# A nanobody against a Streptomycetaceae acyl carrier protein

Target, an acyl carrier protein from Streptomycetaceae: MTEHPTTTAGLTPDVEDLLVRELRVKPEALAADATLEEAGLDSLSLVELSVMLSELLDSKVSEDEIHDARTVGGLAVLVENKRRGR

Starting binder, a 119-residue nanobody (VHH): EVQLLESGGGLVQPGGSLRLSCAASGRIGLILLMAWFRQAPGKERELVSEITFTGRTDYADSVKGRFTISRDNSKNTLYLQMNSLKPEDTAVYYCNANIIKRGRLGEYWGQGTLVTVSS

Co-folded model of the target and the binder:
């Protein structure tokens, strides 16, 4: 993970680290218009991501919300919305 | 404060076994990637093995087939089963973890436990 903000689809470094290191998403698959499925996230991965994001953001992030984001870019928007609502 | 405490090091003959433990304590939100590192005298610290929150493992080539990493998430404890020990495994072994605490992701290290493999 780089120390500098590398805005891949709008993801912050900590969220990108969860995807890459914990869920083994390849960094090159994190294009903003990539669907979560194209990035390699299946139904189980969305459950796991829900747990990790809820803890990281100190806010409930449901798997339905993640699913409804559809894309990596949509996920980035969801994350930013949760941070603003704190 | 989050603390990582290693135990289980000691002196063992070549071919012997040891089991290292690392207990995480304090106010912890979620423990993510956990790892064992080691540092032999005069050498750089090296990754021995790691295990993700989801249970995926990786090993350094020098320990594959001899060492097994595991974790017990109910006890926030990491283990390293070390079999068929060789003199070149002599090192201080460090526990390392990525931990979310109060919405922040951080990296934590234990103080280390010495493993000596000598005939």
């Amino acid at each position: 993970m780089t120390e500098h903000p590398t805005t891949t689809a709008g993801l912050t470094p900590d969220v990108e680290d969860l995807l890459v290191r914990e869920l083994r998403v390849k960094p090159e698959a994190l294009a903003a218009d990539a669907t979560l499925e194209e990035a390699g996230l299946d139904s189980l991965s969305l459950v796991e991501l829900s747990v990790m994001l809820s803890e990281l953001l100190d806010s409930k992030v449901s798997e339905d919300e993640i699913h409804d984001a559809r894309t990596v870019g949509g996920l980035a928007v969801l994350v930013e919305n949760k941070r603003r609502g704190r | 404060e989050v603390q990582l405490l290693e135990s289980g090091g000691g002196l063992v003959q070549p071919g012997g076994s040891l089991r290292l433990s690392c207990a995480a304590s304090g106010r912890i939100g979620l423990i993510l990637l956990m790892a064992w590192f080691r540092q032999a005298p005069g050498k750089e610290r090296e990754l021995v093995s790691e295990i993700t929150f989801t249970g995926r493992t990786d090993y350094a080539d020098s320990v594959k087939g001899r060492f097994t990493i595991s974790r017990d998430n109910s006890k926030n404890t990491l283990y390293l089963q070390m079999n068929s020990l060789k003199p070149e495994d002599t090192a201080v072994y460090y526990c390392n973890a990525n931990i979310i605490k109060r919405g922040r992701l951080g990296e934590y290290w234990g103080q280390g436990t010495l493993v000596t493999v000598s005939s």

The site comprised two helical stretches of the target, Asp14 to Leu23 and Glu48 to Leu56, and the loop residue Arg24. It mixed acidic and hydrophobic side chains with two arginines. All structures, and all verdicts on binding, came from computation rather than experiment.

Numbering runs sequentially along each chain, without an antibody scheme. Every mutation was made in the binder, on the best design so far, called the template.

## 1. Asp58→Arg

Binder Asp58, in CDR2, only grazed target Arg24. All told, this variant was predicted to bind about as well as the template, which was retained. The new arginine placed a like charge near Arg24, apparently at little cost in so marginal a contact.

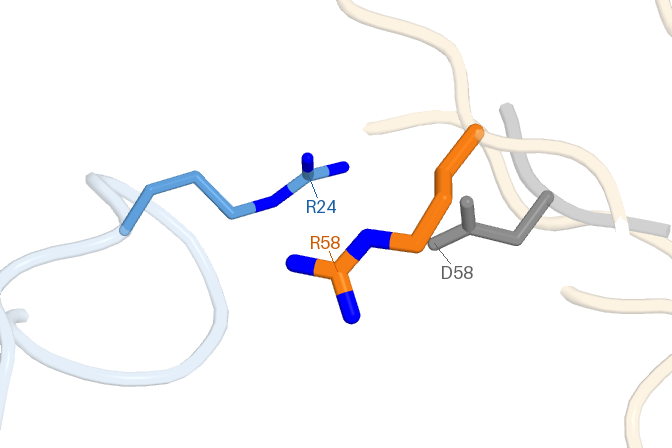
Asp58→Arg near target Arg24, with the old side chain gray, the new one orange and target residues blue. Each close-up shows one of several predicted models, with close polar atoms joined by dashes; the text goes by what most predictions agree on, which may be fewer bonds.

## 2. Gly103→Val

Gly103, in CDR3, lightly brushed target Glu55 and Leu56. Predicted affinity after Gly103→Val stood far below the template's, and the mutation was dropped. No reliable binding pose emerged. The loop may have needed glycine's small size or backbone freedom here.

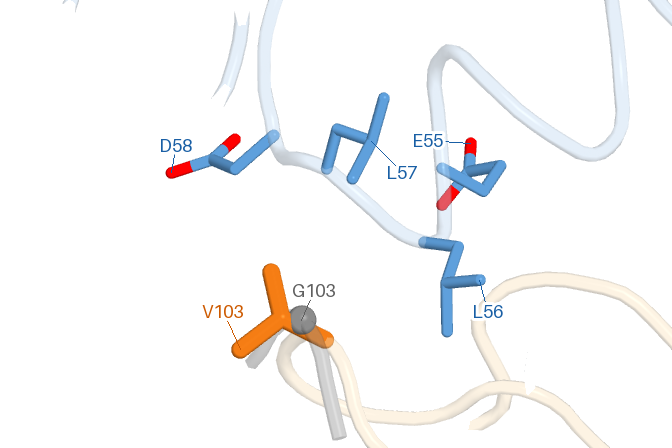
Gly103→Val with target Glu55, Leu56, Leu57 and Asp58.

## 3. Phe53→Val

Phe53, in CDR2, lay against target Val51 and hydrogen-bonded through its backbone to target Glu22. Modelled against the target, the variant showed a loss in affinity and was set aside. Its placement was uncertain, but a short, branched side chain plausibly could not reach as far across the helix.

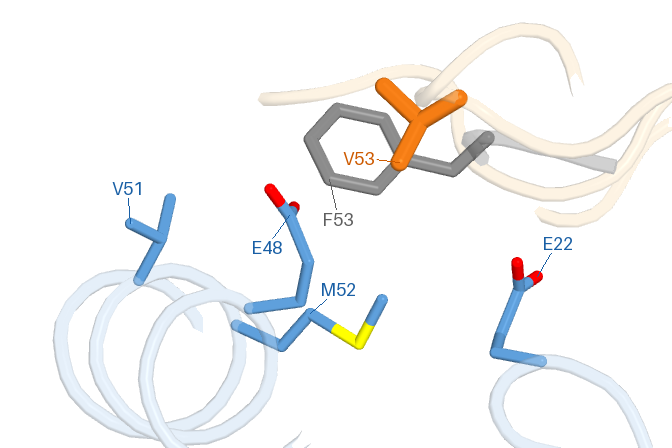
Phe53→Val with target Glu22, Glu48, Val51 and Met52.

## 4. Leu33→Phe/Arg56→Phe

Leu33, in CDR1, rested on target Arg21 and made a backbone hydrogen bond to target Glu22, while Arg56, in CDR2, leaned on target Arg24. Overall, the double variant was predicted to bind more weakly and was not kept. It could not be placed with confidence. Either ring might have crowded the interface, and their effects were not separable.

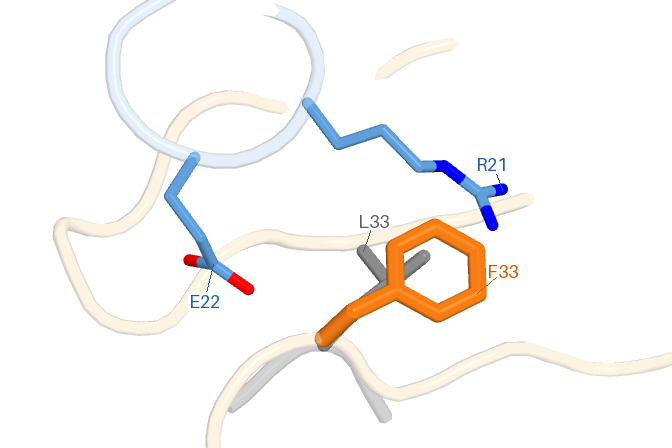
Leu33→Phe with target Arg21 and Glu22.

## 5. Gly29→Ala/Leu30→Arg

In CDR1, Gly29 skimmed target Glu55, and Leu30 packed against target Met52 and Glu55. Computed affinity after both mutations fell below the template's, so neither was adopted. The model settled on no dependable pose. Putting a charge where leucine had covered a methionine was a possible cause, although the alanine could also have contributed.

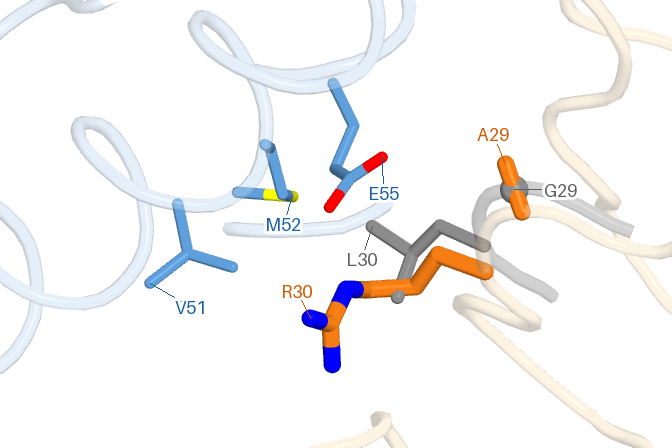
Gly29→Ala/Leu30→Arg with target Val51, Met52 and Glu55.

## 6. Gly29→Arg

Here Gly29, with its faint contact to target Glu55, was replaced alone. The prediction was essentially no change in affinity, and the template stayed. Arg29 formed a salt bridge with the target's Asp58. An exposed ion pair at the rim often gains little over contact with water, which may explain the result.

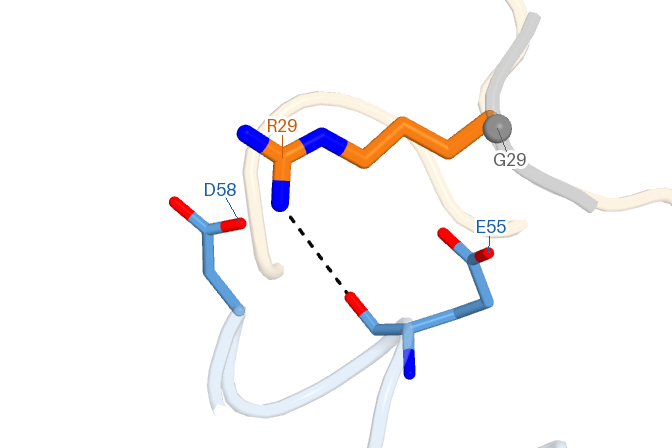
Gly29→Arg with target Glu55 and Asp58.

## 7. Phe53→Arg

This variant replaced Phe53, with its packing on target Val51 and backbone bond to target Glu22, by a long, basic residue. On balance it was predicted to bind more strongly, and it became the template. Arg53 made a salt bridge with target Glu48. Arginine probably suited the spot by combining reach with a charge complementary to the acidic surroundings.

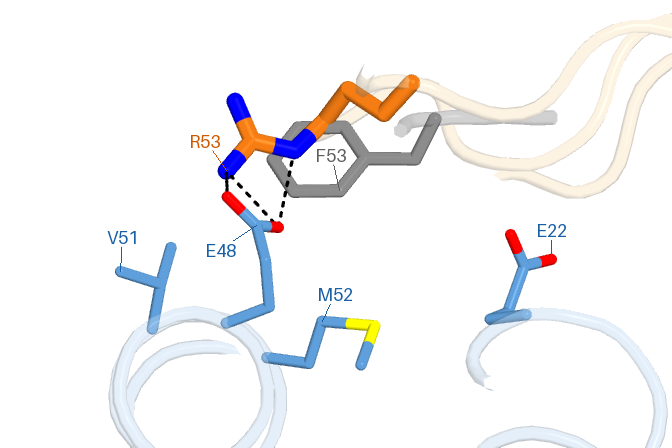
Phe53→Arg with target Glu22, Glu48, Val51 and Met52.

## 8. Gly103→Tyr

Gly103 sat at the edge of target Glu55 and Leu56. Expected affinity after Gly103→Tyr stood below the template's, and glycine was retained. The tyrosine both packed against and hydrogen-bonded to the target's Asp58, yet these contacts did not pay for the change. As with valine, a side chain here may have disturbed the CDR3 conformation.

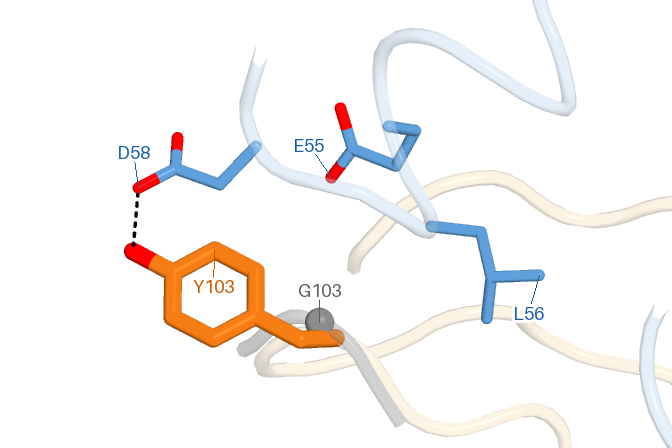
Gly103→Tyr with target Glu55, Leu56 and Asp58.

## 9. Asn98→Lys

Asn98, in CDR3, hydrogen-bonded to target Glu22. The variant registered a computed loss in affinity and was discarded.

Lys98 formed a salt bridge with target Asp17 but also came close to the like charge of target Arg21. Binder Thr52 gained packing on Glu22 and binder Arg53 a backbone bond to it, while binder Leu32 lost its Glu22 packing and Arg53 its bridge to target Glu48. This rearrangement may have cost more than the new ion pair supplied.

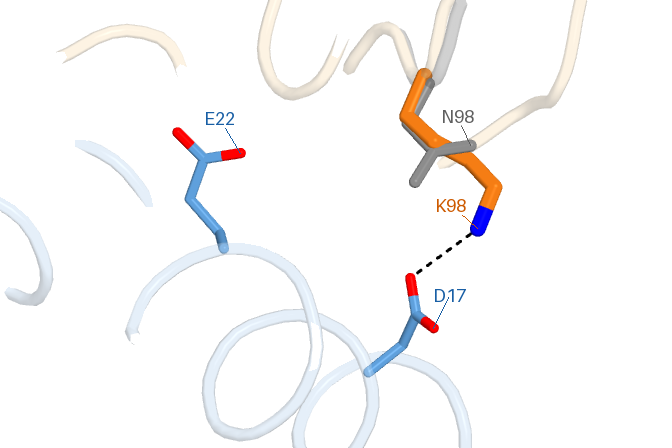
Asn98→Lys with target Asp17 and Glu22.

## 10. Leu33→Tyr

Leu33 contacted target Arg21 through packing and target Glu22 through its backbone. All told, the variant was predicted to bind far more weakly, leaving the template unchanged. Tyr33 preserved the backbone hydrogen bond but not the Arg21 packing. A large, rigid ring probably fitted this position less well than leucine.

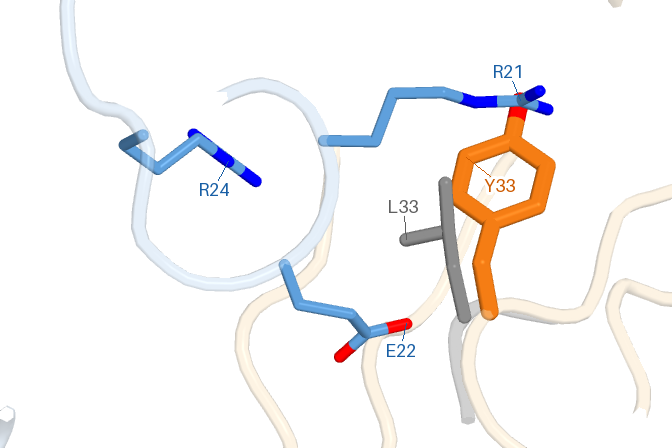
Leu33→Tyr with target Arg21, Glu22 and Arg24.

## 11. Ile28→Thr/Asn98→Arg

Ile28, in CDR1, had no consistent contact with the target, and Asn98 hydrogen-bonded to target Glu22. Predicted affinity after the pair stood above the template's, and both were carried forward.

Thr28 made no consistent contact either. Arg98 bridged to target Asp17 and lay near target Arg21, just as lysine had, so these contacts alone did not explain the gain. The bridge from binder Arg53 to target Glu48 survived this time, which may have mattered, but neither mutation could be credited separately.

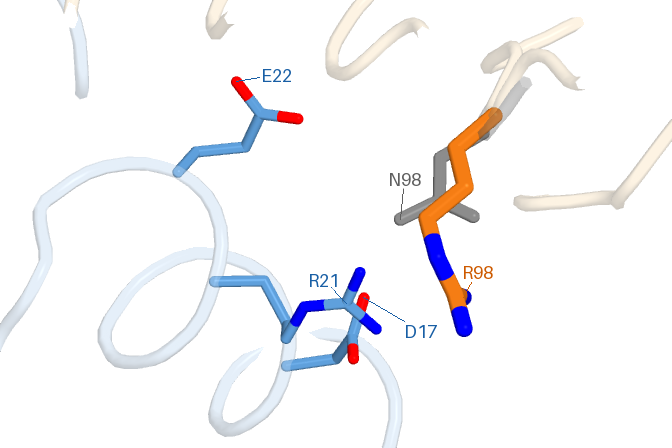
Asn98→Arg with target Asp17, Arg21 and Glu22.

## 12. Leu32→Phe/Arg53→Lys

Leu32, in CDR1, nestled against target Glu22 and Met52, and Arg53 paired with target Glu48. Modelled against the target, the variant showed a large loss in affinity and was rejected. No trustworthy pose was found, even though both mutations looked conservative. The ring may have been too bulky between the helices, or lysine a poor substitute for arginine's broader hydrogen bonding.

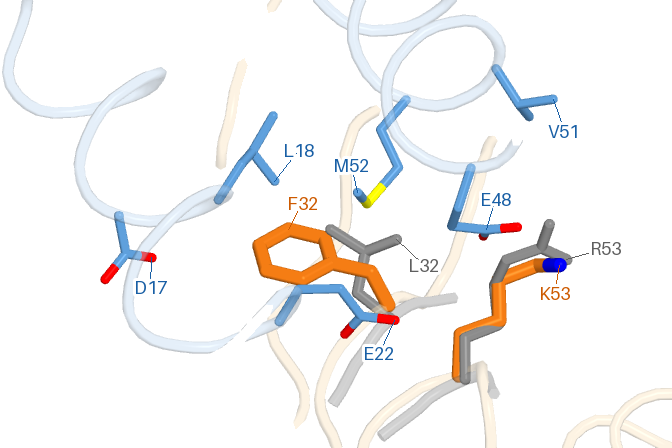
Leu32→Phe/Arg53→Lys with target Asp17, Leu18, Glu22, Glu48, Val51 and Met52.

## 13. Arg56→Lys

In this template, Arg56 hydrogen-bonded to the backbone of target Leu23. The variant was expected to bind much as the template did and was not taken up. Lys56 gave up that bond and only grazed target Arg24, suggesting that the bond had contributed little.

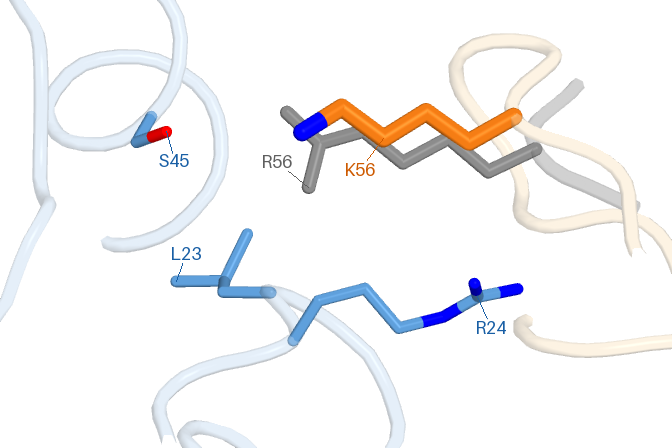
Arg56→Lys with target Leu23, Arg24 and Ser45.

## 14. Arg98→Leu

Arg98 formed a salt bridge with target Asp17 while sitting close to target Arg21. Computed affinity after Arg98→Leu rose above the template's, and this variant took its place.

Leu98 packed against Arg21. Binder Leu105 gained contacts with target Asp14 and Leu18, and binder Arg53 a backbone bond to target Glu22, although binder Glu50 lost a salt bridge to Arg21. Leucine probably relieved the charge repulsion and matched the nonpolar stem of Arg21, letting CDR3 settle against that helix.

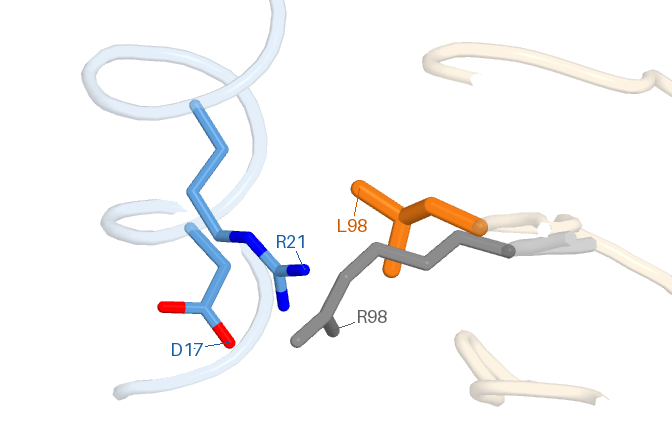
Arg98→Leu with target Asp17 and Arg21.

## 15. Leu33→Asp/Asp58→Trp

Leu33 made its backbone hydrogen bond to target Glu22, and binder Asp58 now formed a salt bridge with target Arg24. The prediction was a large loss in affinity, and both mutations were dropped.

Asp33 kept the backbone bond but brought a negative charge beside Glu22, while Trp58 scarcely reached Arg24. Binder Glu50 gained packing on Arg24 and binder Asn96 a hydrogen bond to target Arg21, but binder Ile100 lost contact with target Leu18. Repulsion and the missing salt bridge were both plausible causes.

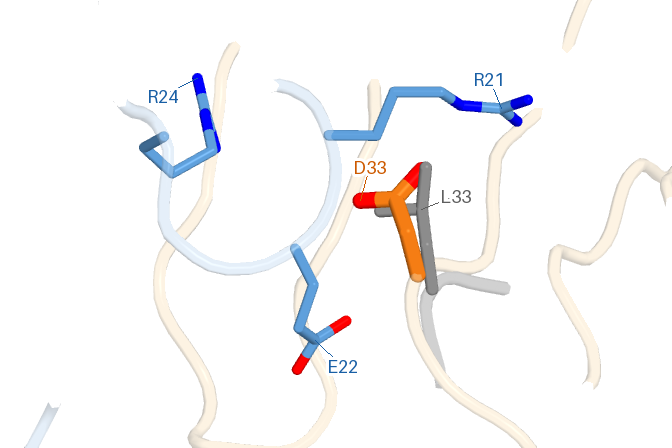
Leu33→Asp with target Arg21, Glu22 and Arg24.

## 16. Arg56→Gly

Arg56 lay against target Arg24. Overall, the variant was predicted to bind about equally well, and the template was retained. Gly56 made a backbone hydrogen bond to Arg24, while binder Asp58 lost its salt bridge to that residue. Together with the lysine variant, this suggested that neither the side chain at 56 nor that bridge was essential.

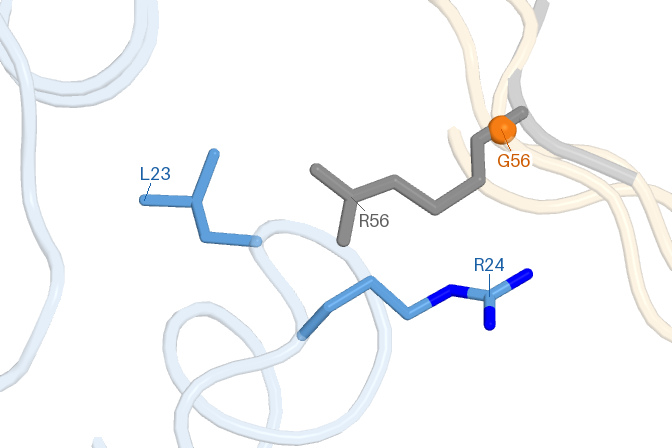
Arg56→Gly with target Leu23 and Arg24.

## 17. Arg53→Phe/Leu98→His

Arg53 bonded through its backbone to target Glu22, and Leu98 rested on target Arg21. Predicted affinity after the two mutations stood far below the template's, so neither was kept.

Phe53 packed against target Val51 and Met52, His98 both touched and hydrogen-bonded to Arg21, and binder Arg56 gained a bridge to target Glu48. However, binder Ile100 and Leu105 left target Leu18, and binder Glu107 lost its bridge to Arg21. Looser CDR3 packing may have added to the cost of reversing the earlier gain at 53.

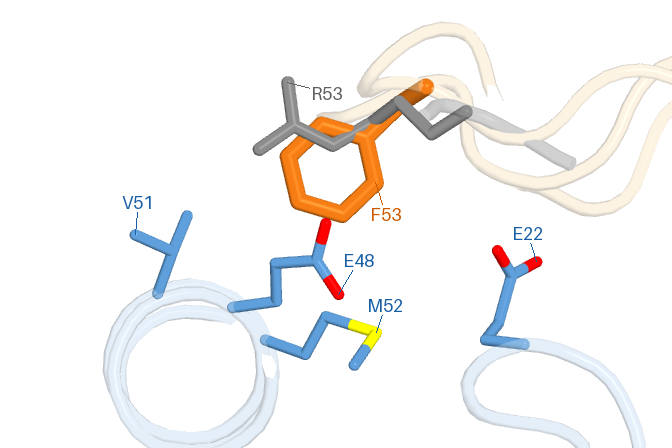
Arg53→Phe with target Glu22, Glu48, Val51 and Met52.

## 18. Leu98→Gln/Arg102→Asn

In CDR3, Leu98 packed against target Arg21, whereas Arg102 had no lasting target contact. The variant showed a large computed loss in affinity and was discarded.

Gln98 still touched Arg21 and Asn102 remained free of steady contacts, but binder Glu107 again lost its bridge to Arg21. A polar residue at 98 may have supported that arrangement poorly. Removing a positive charge near an acidic target could also have mattered.

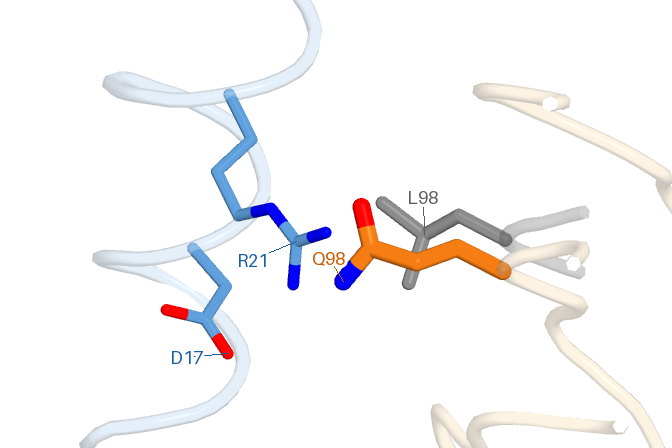
Leu98→Gln with target Asp17 and Arg21.

## 19. Arg53→Ser

Arg53's steady contact in this template was its backbone hydrogen bond to target Glu22. All told, the variant was predicted to bind far more weakly, and arginine stayed.

Ser53 kept that bond and added another to Glu22, while binder Leu33 and Thr52 gained packing on target Arg21 and Arg24, respectively. These contacts did not explain the loss. Arginine's length and charge may have helped even without a persistent salt bridge.

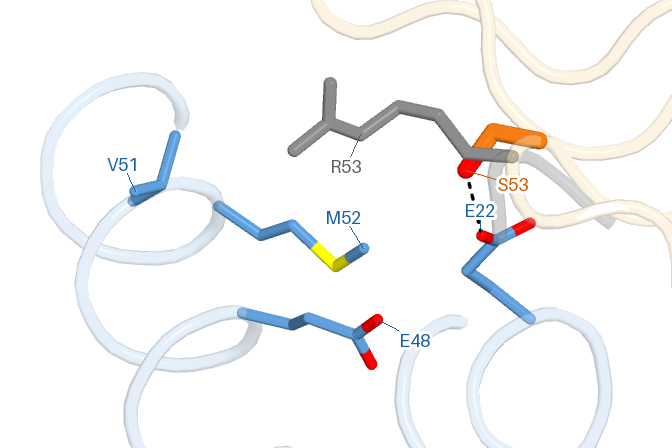
Arg53→Ser with target Glu22, Glu48, Val51 and Met52.

## The final design

The best design was variant 14, which differed from the start by Ile28→Thr/Phe53→Arg/Asn98→Leu. It was predicted to bind far more strongly than the starting nanobody, with a confidently modelled interface.

Final sequence: EVQLLESGGGLVQPGGSLRLSCAASGRTGLILLMAWFRQAPGKERELVSEITRTGRTDYADSVKGRFTISRDNSKNTLYLQMNSLKPEDTAVYYCNALIIKRGRLGEYWGQGTLVTVSS

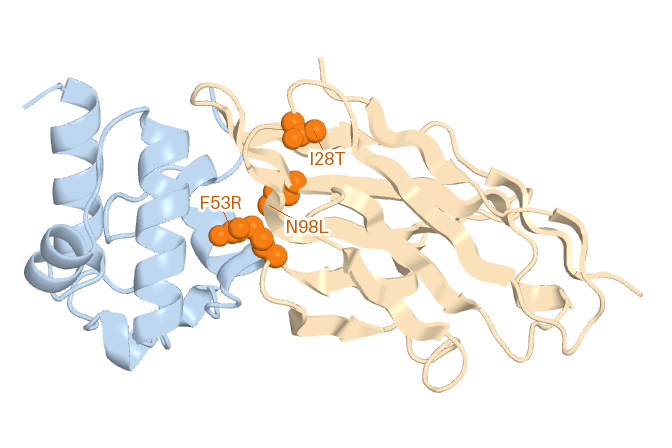
The whole final complex, with the target pale blue, the binder pale orange and side chains that differ from the start as orange spheres.

## What the target wants from a binder

The predictions favored aliphatic side chains over the two helices. Binder Leu30 covered target Val51, Met52 and Glu55, and binder Leu32 covered target Glu22 and Met52. Binder Ile100 spanned target Leu18, Met52, Glu55 and Leu56, while binder Leu105 lay on target Asp14, Asp17 and Leu18. Positions 100 and 105 were never mutated, and 30 and 32 only in pairs, so their importance rested mainly on the modelled structure.

Target Glu22 received backbone hydrogen bonds from binder positions 33 and 53, but those side chains mattered too. The predictions favored leucine at 33, where every aromatic or acidic variant fared worse, though only tyrosine was tried alone. At 53 they favored arginine over phenylalanine and disfavored the short valine and serine. Around target Arg21, they preferred leucine at binder position 98, accompanied by a salt bridge from binder Glu107. Binder position 103 did best as glycine.

Binder positions 29, 56 and 58 tolerated the single mutations tried, with no predicted gain. The changes to avoid were bulk at 33 or 103, shortening at 53, and giving up leucine at 98 for a polar or basic residue. A new salt bridge or hydrogen bond was not, by itself, a reliable sign of stronger predicted binding.